User: What is the target?

Advisor: It is the MSP domain of SCS2, a vesicle-associated membrane protein-associated protein from Saccharomyces cerevisiae.

User: My binder is a 117-residue nanobody.

Target sequence: AVEISPDVLVYKSPLTEQSTEYASISNNSDQTIAFKVKTTAPKFYCVRPNAAVVAPGETIQVQVIFLGLTEEPAADFKCRDKFLVITLPSPYDLNGKAVADVWSDLEAEFKQQAISKKIKVKYL

Starting nanobody: QWQLVESGGGLVQAGGSLRLSCTASGFTGILFLMGWYRQTAGNEREWVAFITRELRTFYADSVKGRFTISRDNAKNTVYLQMNSLKPEDTAVYYCAAETMDEDEPSWGQGTPVTVSS

Predicted starting complex, target first:
């Protein structure tokens, strides 16, 4: 099975400084998958890689770099940023193409086999 | 609807220990984030510790090394072991929990902790 973690990315004060948290995608299946990462708040994050393939039995780490706010938010501020990790089977040679270039083709063929997971963000 | 039920507060001398617990009564699932806040009179509620469903822990600097958070996912129960208590730890302690589908935490009613000098 494909496993995606964590449920929540936690960024600690000071929230005006850049910091990095990690998500993990483990392909415990017997076929190659592709993934793509989407966010509701692209201005505040840099995601590396934001799309890639994961071979059978492999785990990839995704850097989720919080870029920092211009000022510290109020103590009671509730962060509503979310990430969505979507996976699709990727059984074909990409022939040198990036996942982004073939994503719509994979989606067209394999949409019913998509696995997705929402990841929330919390400021501490 | 479900609710958070806290227990374990009380009066203790400085240097002593208390163990708080909090159970999500009536919830059918696993809460992804559970934790504790505390509040003293005239001040805002401040976070103390959090624990994720994957058992990753976070502590406020003022309690690191003295408090330990843990959880039992099967019982939807979170525990706070408070050691080496100081008078400054005196507060009402509130259990908090978050679900994946809601943006706001749910709160317990609070359990008072008094640490005498």
């Amino acid at each position: 099975a494909v496993e995606i973690s964590p449920d929540v990315l936690v960024y600690k004060s000071p929230l005006t400084e850049q910091s990095t948290e990690y998500a993990s995608i483990s392909n415990n299946s017997d076929q190659t998958i592709a993934f793509k990462v989407k966010t509701t708040a692209p201005k505040f994050y840099c995601v590396r890689p934001n799309a890639a393939v994961v071979a059978p039995g492999e785990t990839i780490q995704v850097q989720v770099i919080f870029l920092g706010l211009t000022e510290e938010p109020a103590a009671d501020f509730k962060c509503r940023d979310k990430f969505l990790v979507i996976t699709l089977p990727s059984p074909y040679d990409l022939n040198g193409k990036a996942v982004a270039d073939v994503w719509s083709d994979l989606e067209a063929e394999f949409k019913q086999q998509a696995i997705s997971k929402k990841i929330k963000v919390k400021y501490l | 609807q479900w609710q958070l039920v806290e227990s374990g507060g009380g009066l203790v001398q400085a240097g002593g220990s208390l163990r708080l617990s909090c159970t999500a009564s009536g919830f059918t699932g696993i809460l992804f984030l559970m934790g504790w806040y505390r509040q003293t009179a005239g001040n805002e509620r401040e976070w103390v510790a959090f624990i994720t469903r994957e058992l990753r822990t976070f502590y406020a600097d003022s309690v690191k090394g003295r408090f330990t958070i843990s959880r039992d996912n099967a019982k939807n129960t979170v525990y706070l072991q408070m050691n080496s208590l100081k008078p400054e730890d005196t507060a009402v302690y509130y259990c908090a929990a978050e679900t994946m589908d809601e943006d706001e935490p749910s709160w317990g009613q609070g359990t008072p902790v008094t640490v005498s000098s």

What is the site like?

Advisor: It is rich in positive charge, with target K12, K82, K117, K118, K120 and K122 on strands and K78 and R80 in a loop. Target V8, V10 and L124 offer nonpolar surface, and D7 and E21 negative charge. Numbering is sequential along each chain, without an antibody scheme. All structures and binding effects here are computed, with nothing measured. Each round modifies the parent, the best design so far.

User: Binder T52 in CDR2 only grazes target V8. Should I prioritize T52→F when choosing which binders to make?

Advisor: No, predicted binding falls sharply. The variant has no reliable docked position, so contacts cannot explain the loss. A phenyl ring may simply be too large here.

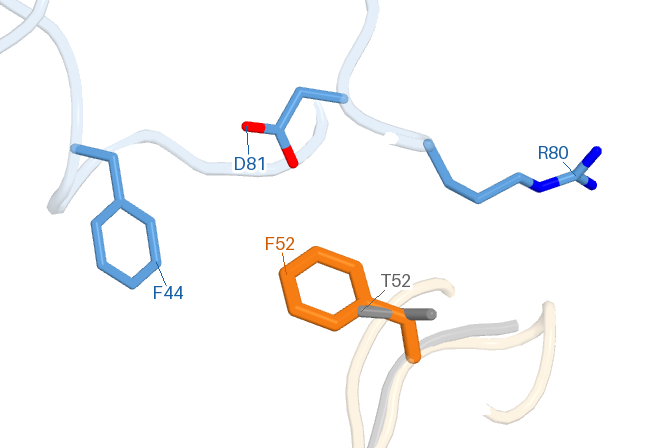
T52→F, with the parent overlaid on the new pose, shows the old side chain in gray, the new in orange, and target F44, R80 and D81 in blue. These views use one predicted model apiece and draw its polar contacts as dashes; some don't hold up in repeat predictions, and the text doesn't count them.

User: Binder P105 in CDR3 makes no lasting target contact. How would you characterise the impact of P105→E on the bound state?

Advisor: The modelled bound state is slightly stabilised. The glutamate forms a salt bridge with target K122, and binder E98 gains one with target K120. Extra negative charge plausibly suits these lysines. This becomes the parent.

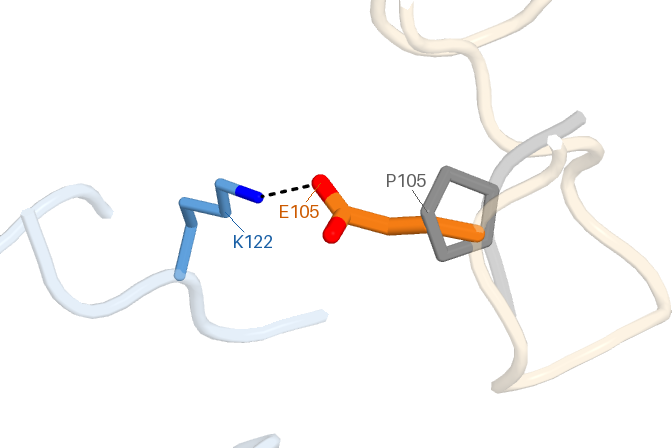
P105→E is shown with target K122.

User: Binder F58 in CDR2 rests against target V10 and L124. Does F58→L leave affinity intact?

Advisor: No, predicted affinity drops. Leucine reaches target V10 but not L124, and binder E104 loses its salt bridge to target R80. Poorer coverage of the nonpolar patch is a likely cause.

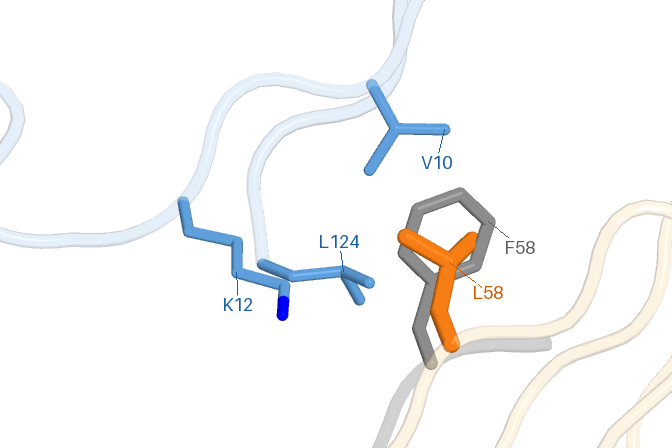
F58→L is shown with target V10, K12 and L124.

User: Binder E54 in CDR2 touches target P6 and hydrogen-bonds to the backbone of target D7, near that residue's negative charge. Would E54→K disrupt binding?

Advisor: No, predicted binding looks undisturbed. Lysine gives up those contacts and sits near target K117, perhaps trading one repulsion for another. The parent keeps E54.

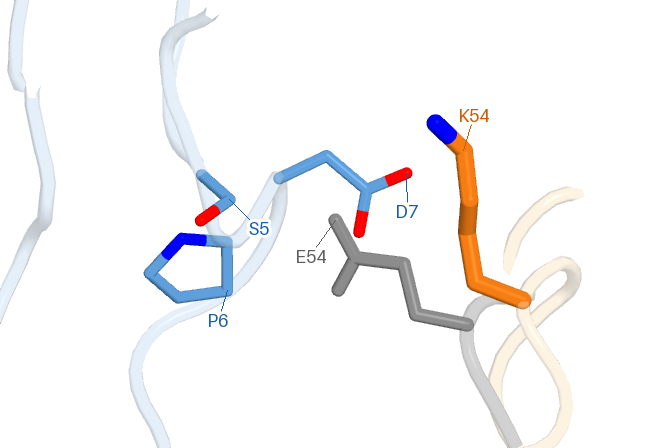
E54→K is shown with target S5, P6 and D7.

User: In this parent, binder R56 in CDR2 hydrogen-bonds to the backbone of target V8. Should I prioritize R56→F?

Advisor: No, binding is expected to fall steeply, and no dependable pose emerges. Phenylalanine cannot donate that side-chain hydrogen bond, though this is only a possible explanation.

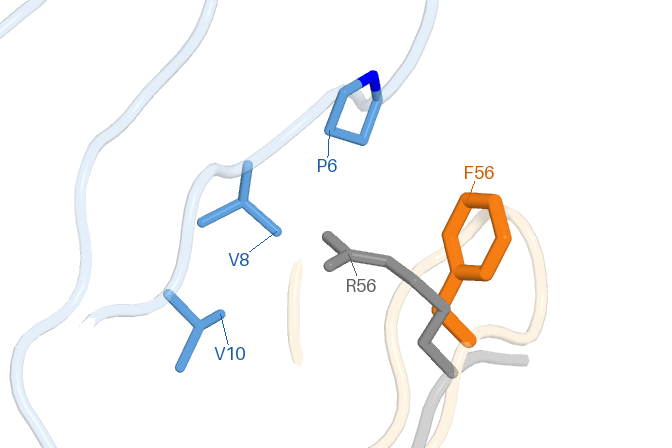
R56→F is shown with target P6, V8 and V10.

User: Binder F32 in CDR1 lies against target D7, V8 and K120. How does F32→S affect the bound state?

Advisor: It is greatly stabilised in the prediction. Serine still touches target D7, leaves V8 and hydrogen-bonds to K120, while binder F58 gains contact with target K12. A small polar group probably fits between these charged residues better than a bulky ring. The parent now carries P105→E + F32→S.

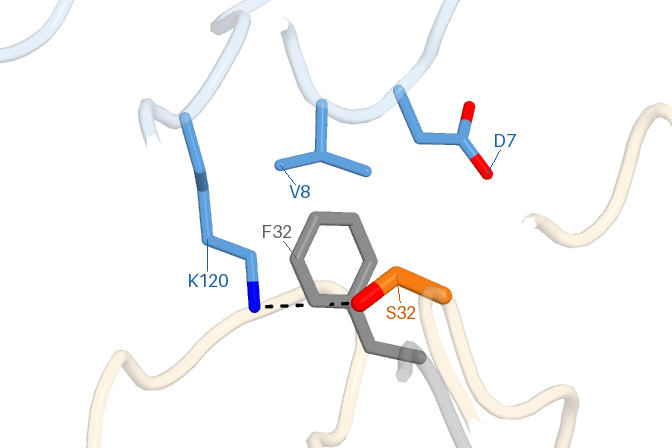
F32→S is shown with target D7, V8 and K120.

User: Binder R53 in CDR2 forms a salt bridge with target D7 but lies near the positive target K117. Does R53→N preserve affinity?

Advisor: Yes, predicted affinity is intact. Asparagine hydrogen-bonds to target D7, and relief from repulsion may offset the lost salt bridge. The parent keeps R53.

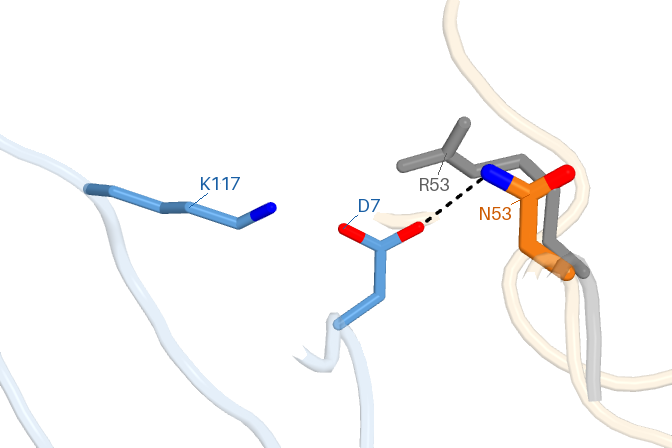
R53→N is shown with target D7 and K117.

User: Binder T99 in CDR3 hydrogen-bonds through its backbone to target K120. Would T99→S disrupt binding?

Advisor: No, modelled binding is about the same. Serine keeps the backbone bond, suggesting that threonine's methyl group adds little. The substitution is not carried forward.

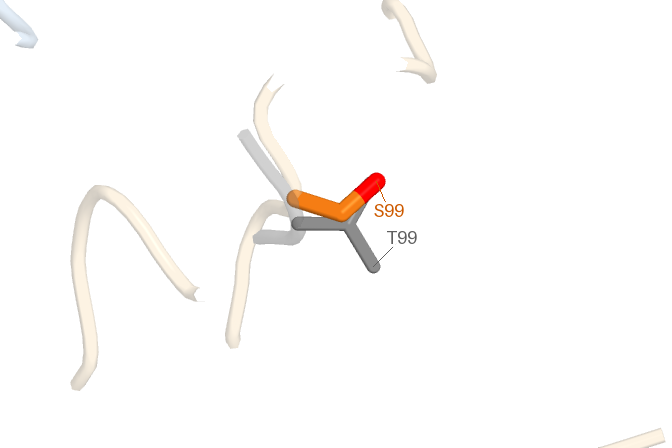
T99→S is shown with no target residue close enough to draw.

User: Binder S32 touches target D7 and hydrogen-bonds to target K120. Is S32→N worth prioritizing?

Advisor: Probably not, as predicted binding seems to fall. Asparagine touches target D7 and V8 and bonds to the D7 backbone instead of K120. Salt bridges from binder E98 to target K122 and binder E104 to target R80 also disappear. The larger side chain may shift the fit, and S32 stays.

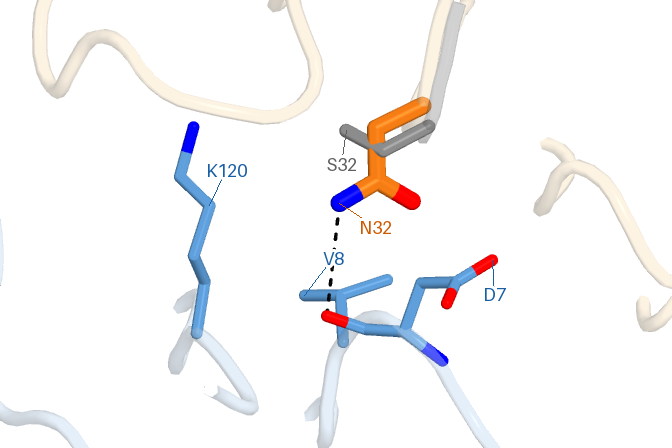
S32→N is shown with target D7, V8 and K120.

User: Binder E104 in CDR3 forms a salt bridge with target R80. What does E104→Y do to the bound state?

Advisor: Its computed stability is essentially unaltered. Tyrosine just brushes target K78, and binder D103 also loses its bridge to target R80. The contacts do not explain why these losses cost so little. The parent keeps E104.

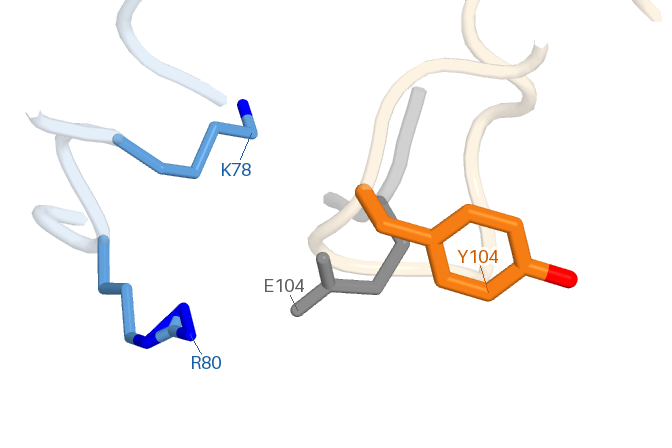
E104→Y is shown with target K78 and R80.

User: Binder E98 in CDR3 forms salt bridges with target K120 and K122. Does E98→D leave affinity intact?

Advisor: Yes, affinity is predicted to hold. The shorter acid pairs with target K78 instead, so this cluster of lysines appears to offer alternative partners. E98 stays.

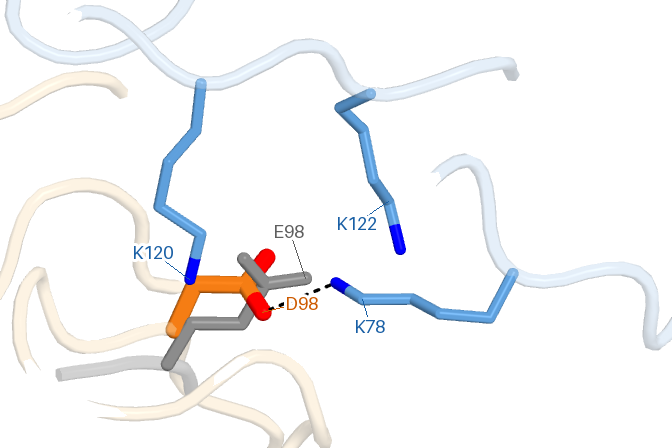
E98→D is shown with target K78, K120 and K122.

User: The backbone of binder E102 in CDR3 hydrogen-bonds to target K120. Would E102→H disrupt binding?

Advisor: No, binding looks undisturbed in the model. Histidine makes the same backbone bond, which presumably depends little on the side chain. The parent is unchanged.

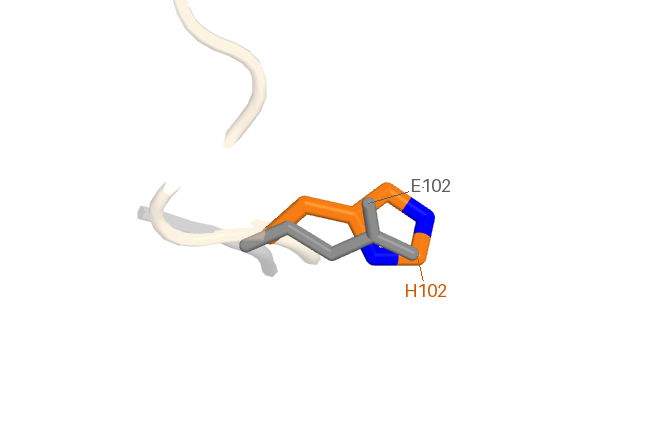
E102→H is shown with no target residue near enough to include.

User: Binder F58 now contacts target V10, K12 and L124. Should I prioritize F58→G?

Advisor: No, predicted binding falls a long way. Glycine makes no persistent contact, and binder R56 loses the salt bridge it has with target E21 in this parent. Removing the side chain probably leaves the nonpolar patch poorly covered and may loosen the backbone.

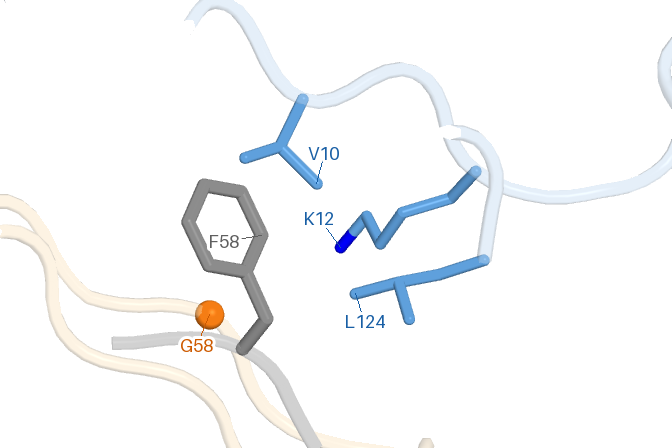
F58→G is shown with target V10, K12 and L124.

User: Starting from those same three contacts, how would you characterise the impact of F58→I?

Advisor: The modelled bound state is about as stable as before. Isoleucine touches both target V10 and L124, and binder D61 gains a salt bridge with target K12. Reaching both nonpolar residues may matter more than having a ring, although the leucine round uses a different parent. F58 stays.

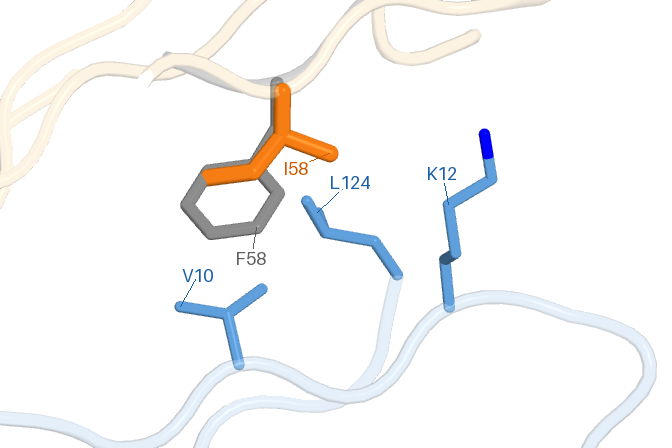
F58→I is shown with target V10, K12 and L124.

User: Binder L33 in CDR1 leans on target K122. Does L33→W leave affinity intact?

Advisor: Predicted affinity actually increases. Tryptophan still lies against target K122, binder F50 and T52 gain contacts with target V10 and V8 respectively, and the backbone of binder M100 bonds to target K120. This closer fit plausibly outweighs the loss of the salt bridges from binder E98 and E105 to target K122. The substitution joins the parent.

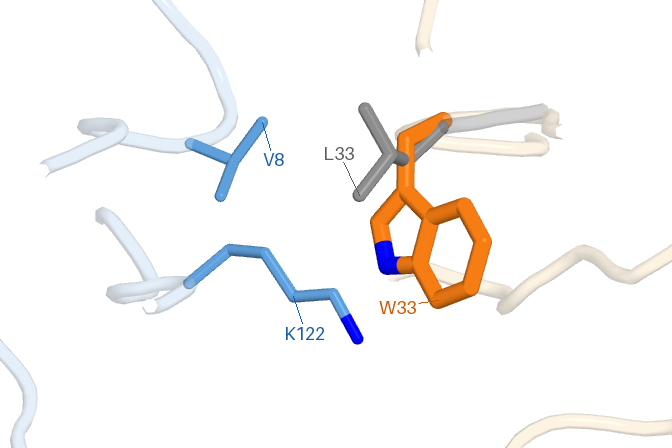
L33→W is shown with target V8 and K122.

User: Binder E104 still pairs with target R80. Would E104→Y disrupt binding in this parent?

Advisor: Yes, binding is predicted to weaken. Tyrosine finds no stable partner, binder F58 loses target K12, and binder M100 loses both its packing and its backbone bond with target K120. Since the same substitution is neutral in the earlier parent, its cost seems to depend on the fit that accompanies binder W33.

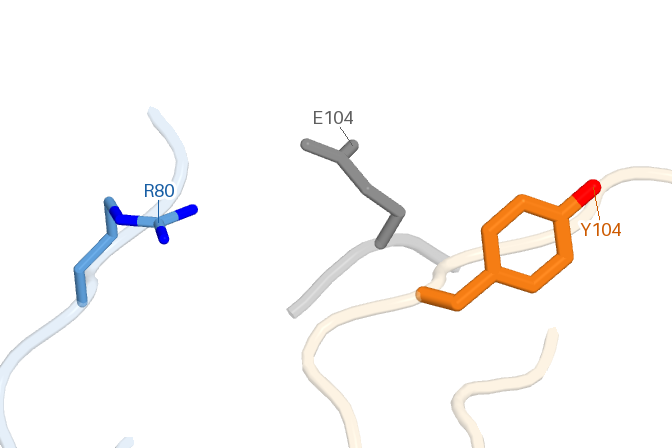
E104→Y is shown with target R80.

User: Binder M100 in CDR3 touches target D7, K118 and K120, with a backbone hydrogen bond to K120. Should I prioritize M100→W?

Advisor: No, predicted binding dips slightly. Tryptophan keeps those contacts and adds a backbone bond to target K118, but binder W47 loses target K12 and binder R56 loses its bridge to target E21. Accommodating the ring may cost a little more elsewhere than it gains locally.

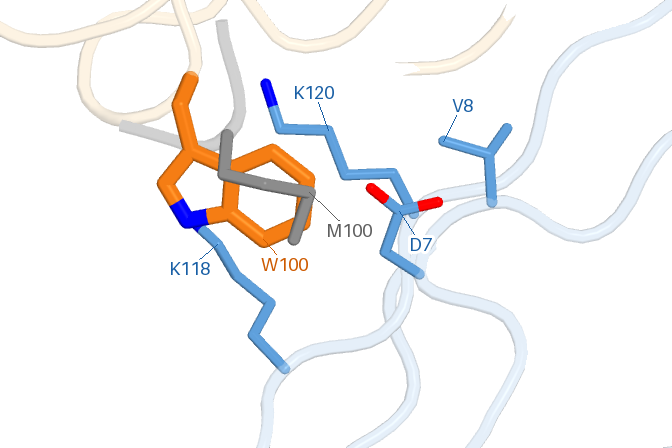
M100→W is shown with target D7, V8, K118 and K120.

User: Binder R53 still pairs with target D7, close to target K117. How does R53→S affect the bound state?

Advisor: Its predicted stability hardly changes. Serine hydrogen-bonds to target D7, and binder E105 regains its bridge to target K122 while a few other contacts lapse. As with asparagine, a neutral hydrogen-bonding group seems sufficient. The parent keeps R53.

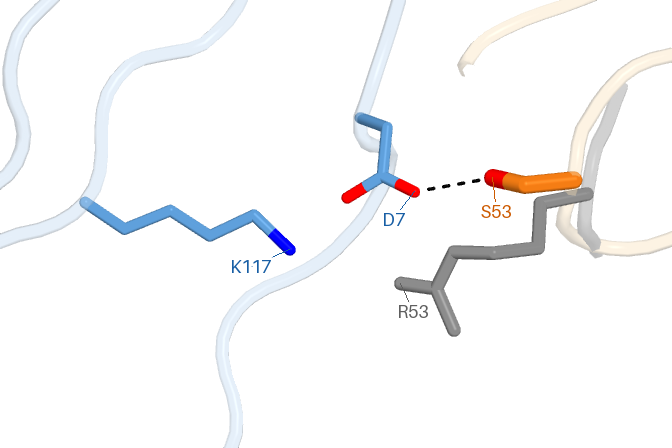
R53→S is shown with target D7 and K117.

User: Binder D103 in CDR3 forms salt bridges with target R80 and K82, and its backbone bonds to target K78. Does D103→Q leave affinity intact?

Advisor: No, computed affinity drops. Glutamine keeps the backbone bond and both touches and hydrogen-bonds to target K82, but forms neither salt bridge. The negative charge is probably what counts here, and D103 stays.

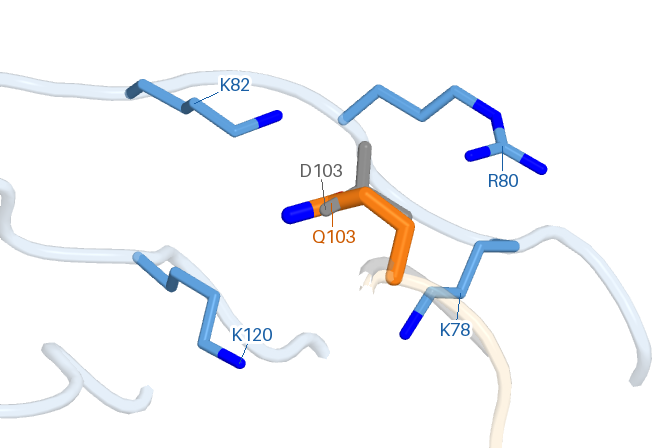
D103→Q is shown with target K78, R80, K82 and K120.

User: Which design comes out best overall?

Advisor: The one carrying F32→S + L33→W + P105→E. It is predicted to bind far better than the starting nanobody, with a confidently modelled interface.

Final sequence: QWQLVESGGGLVQAGGSLRLSCTASGFTGILSWMGWYRQTAGNEREWVAFITRELRTFYADSVKGRFTISRDNAKNTVYLQMNSLKPEDTAVYYCAAETMDEDEESWGQGTPVTVSS

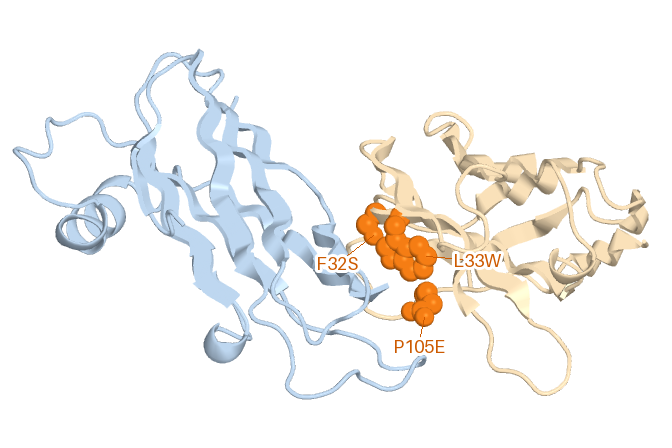
The whole final complex shows the target in pale blue, the binder in pale orange, and side chains that differ from the start as orange spheres.

User: What does this target want from a binder?

Advisor: In the binder's CDR1, the predictions favor a small polar serine at 32, beside target D7 and K120, and a broad tryptophan at 33 against target K122. At binder 58 they favor a hydrophobic side chain that reaches both target V10 and L124, as phenylalanine and isoleucine do, with binder W47 and F50 covering the same patch.

They also favor an acidic CDR3 facing the target's lysines and R80. The case is clearest for binder D103, while E105 helps slightly and E104 matters in the parent containing W33. Binder 99 and 102 bond through their backbones and tolerate the substitutions tried, 98 accepts either acid, and 53 accepts arginine, asparagine or serine as a partner for target D7.

In the binder, the predictions argue most strongly against phenylalanine at 32, 52 or 56 and glycine at 58. Leucine at 58 and glutamine at 103 also fare worse, asparagine at 32 probably does, and tryptophan at 100 carries a slight cost despite its extra local bond.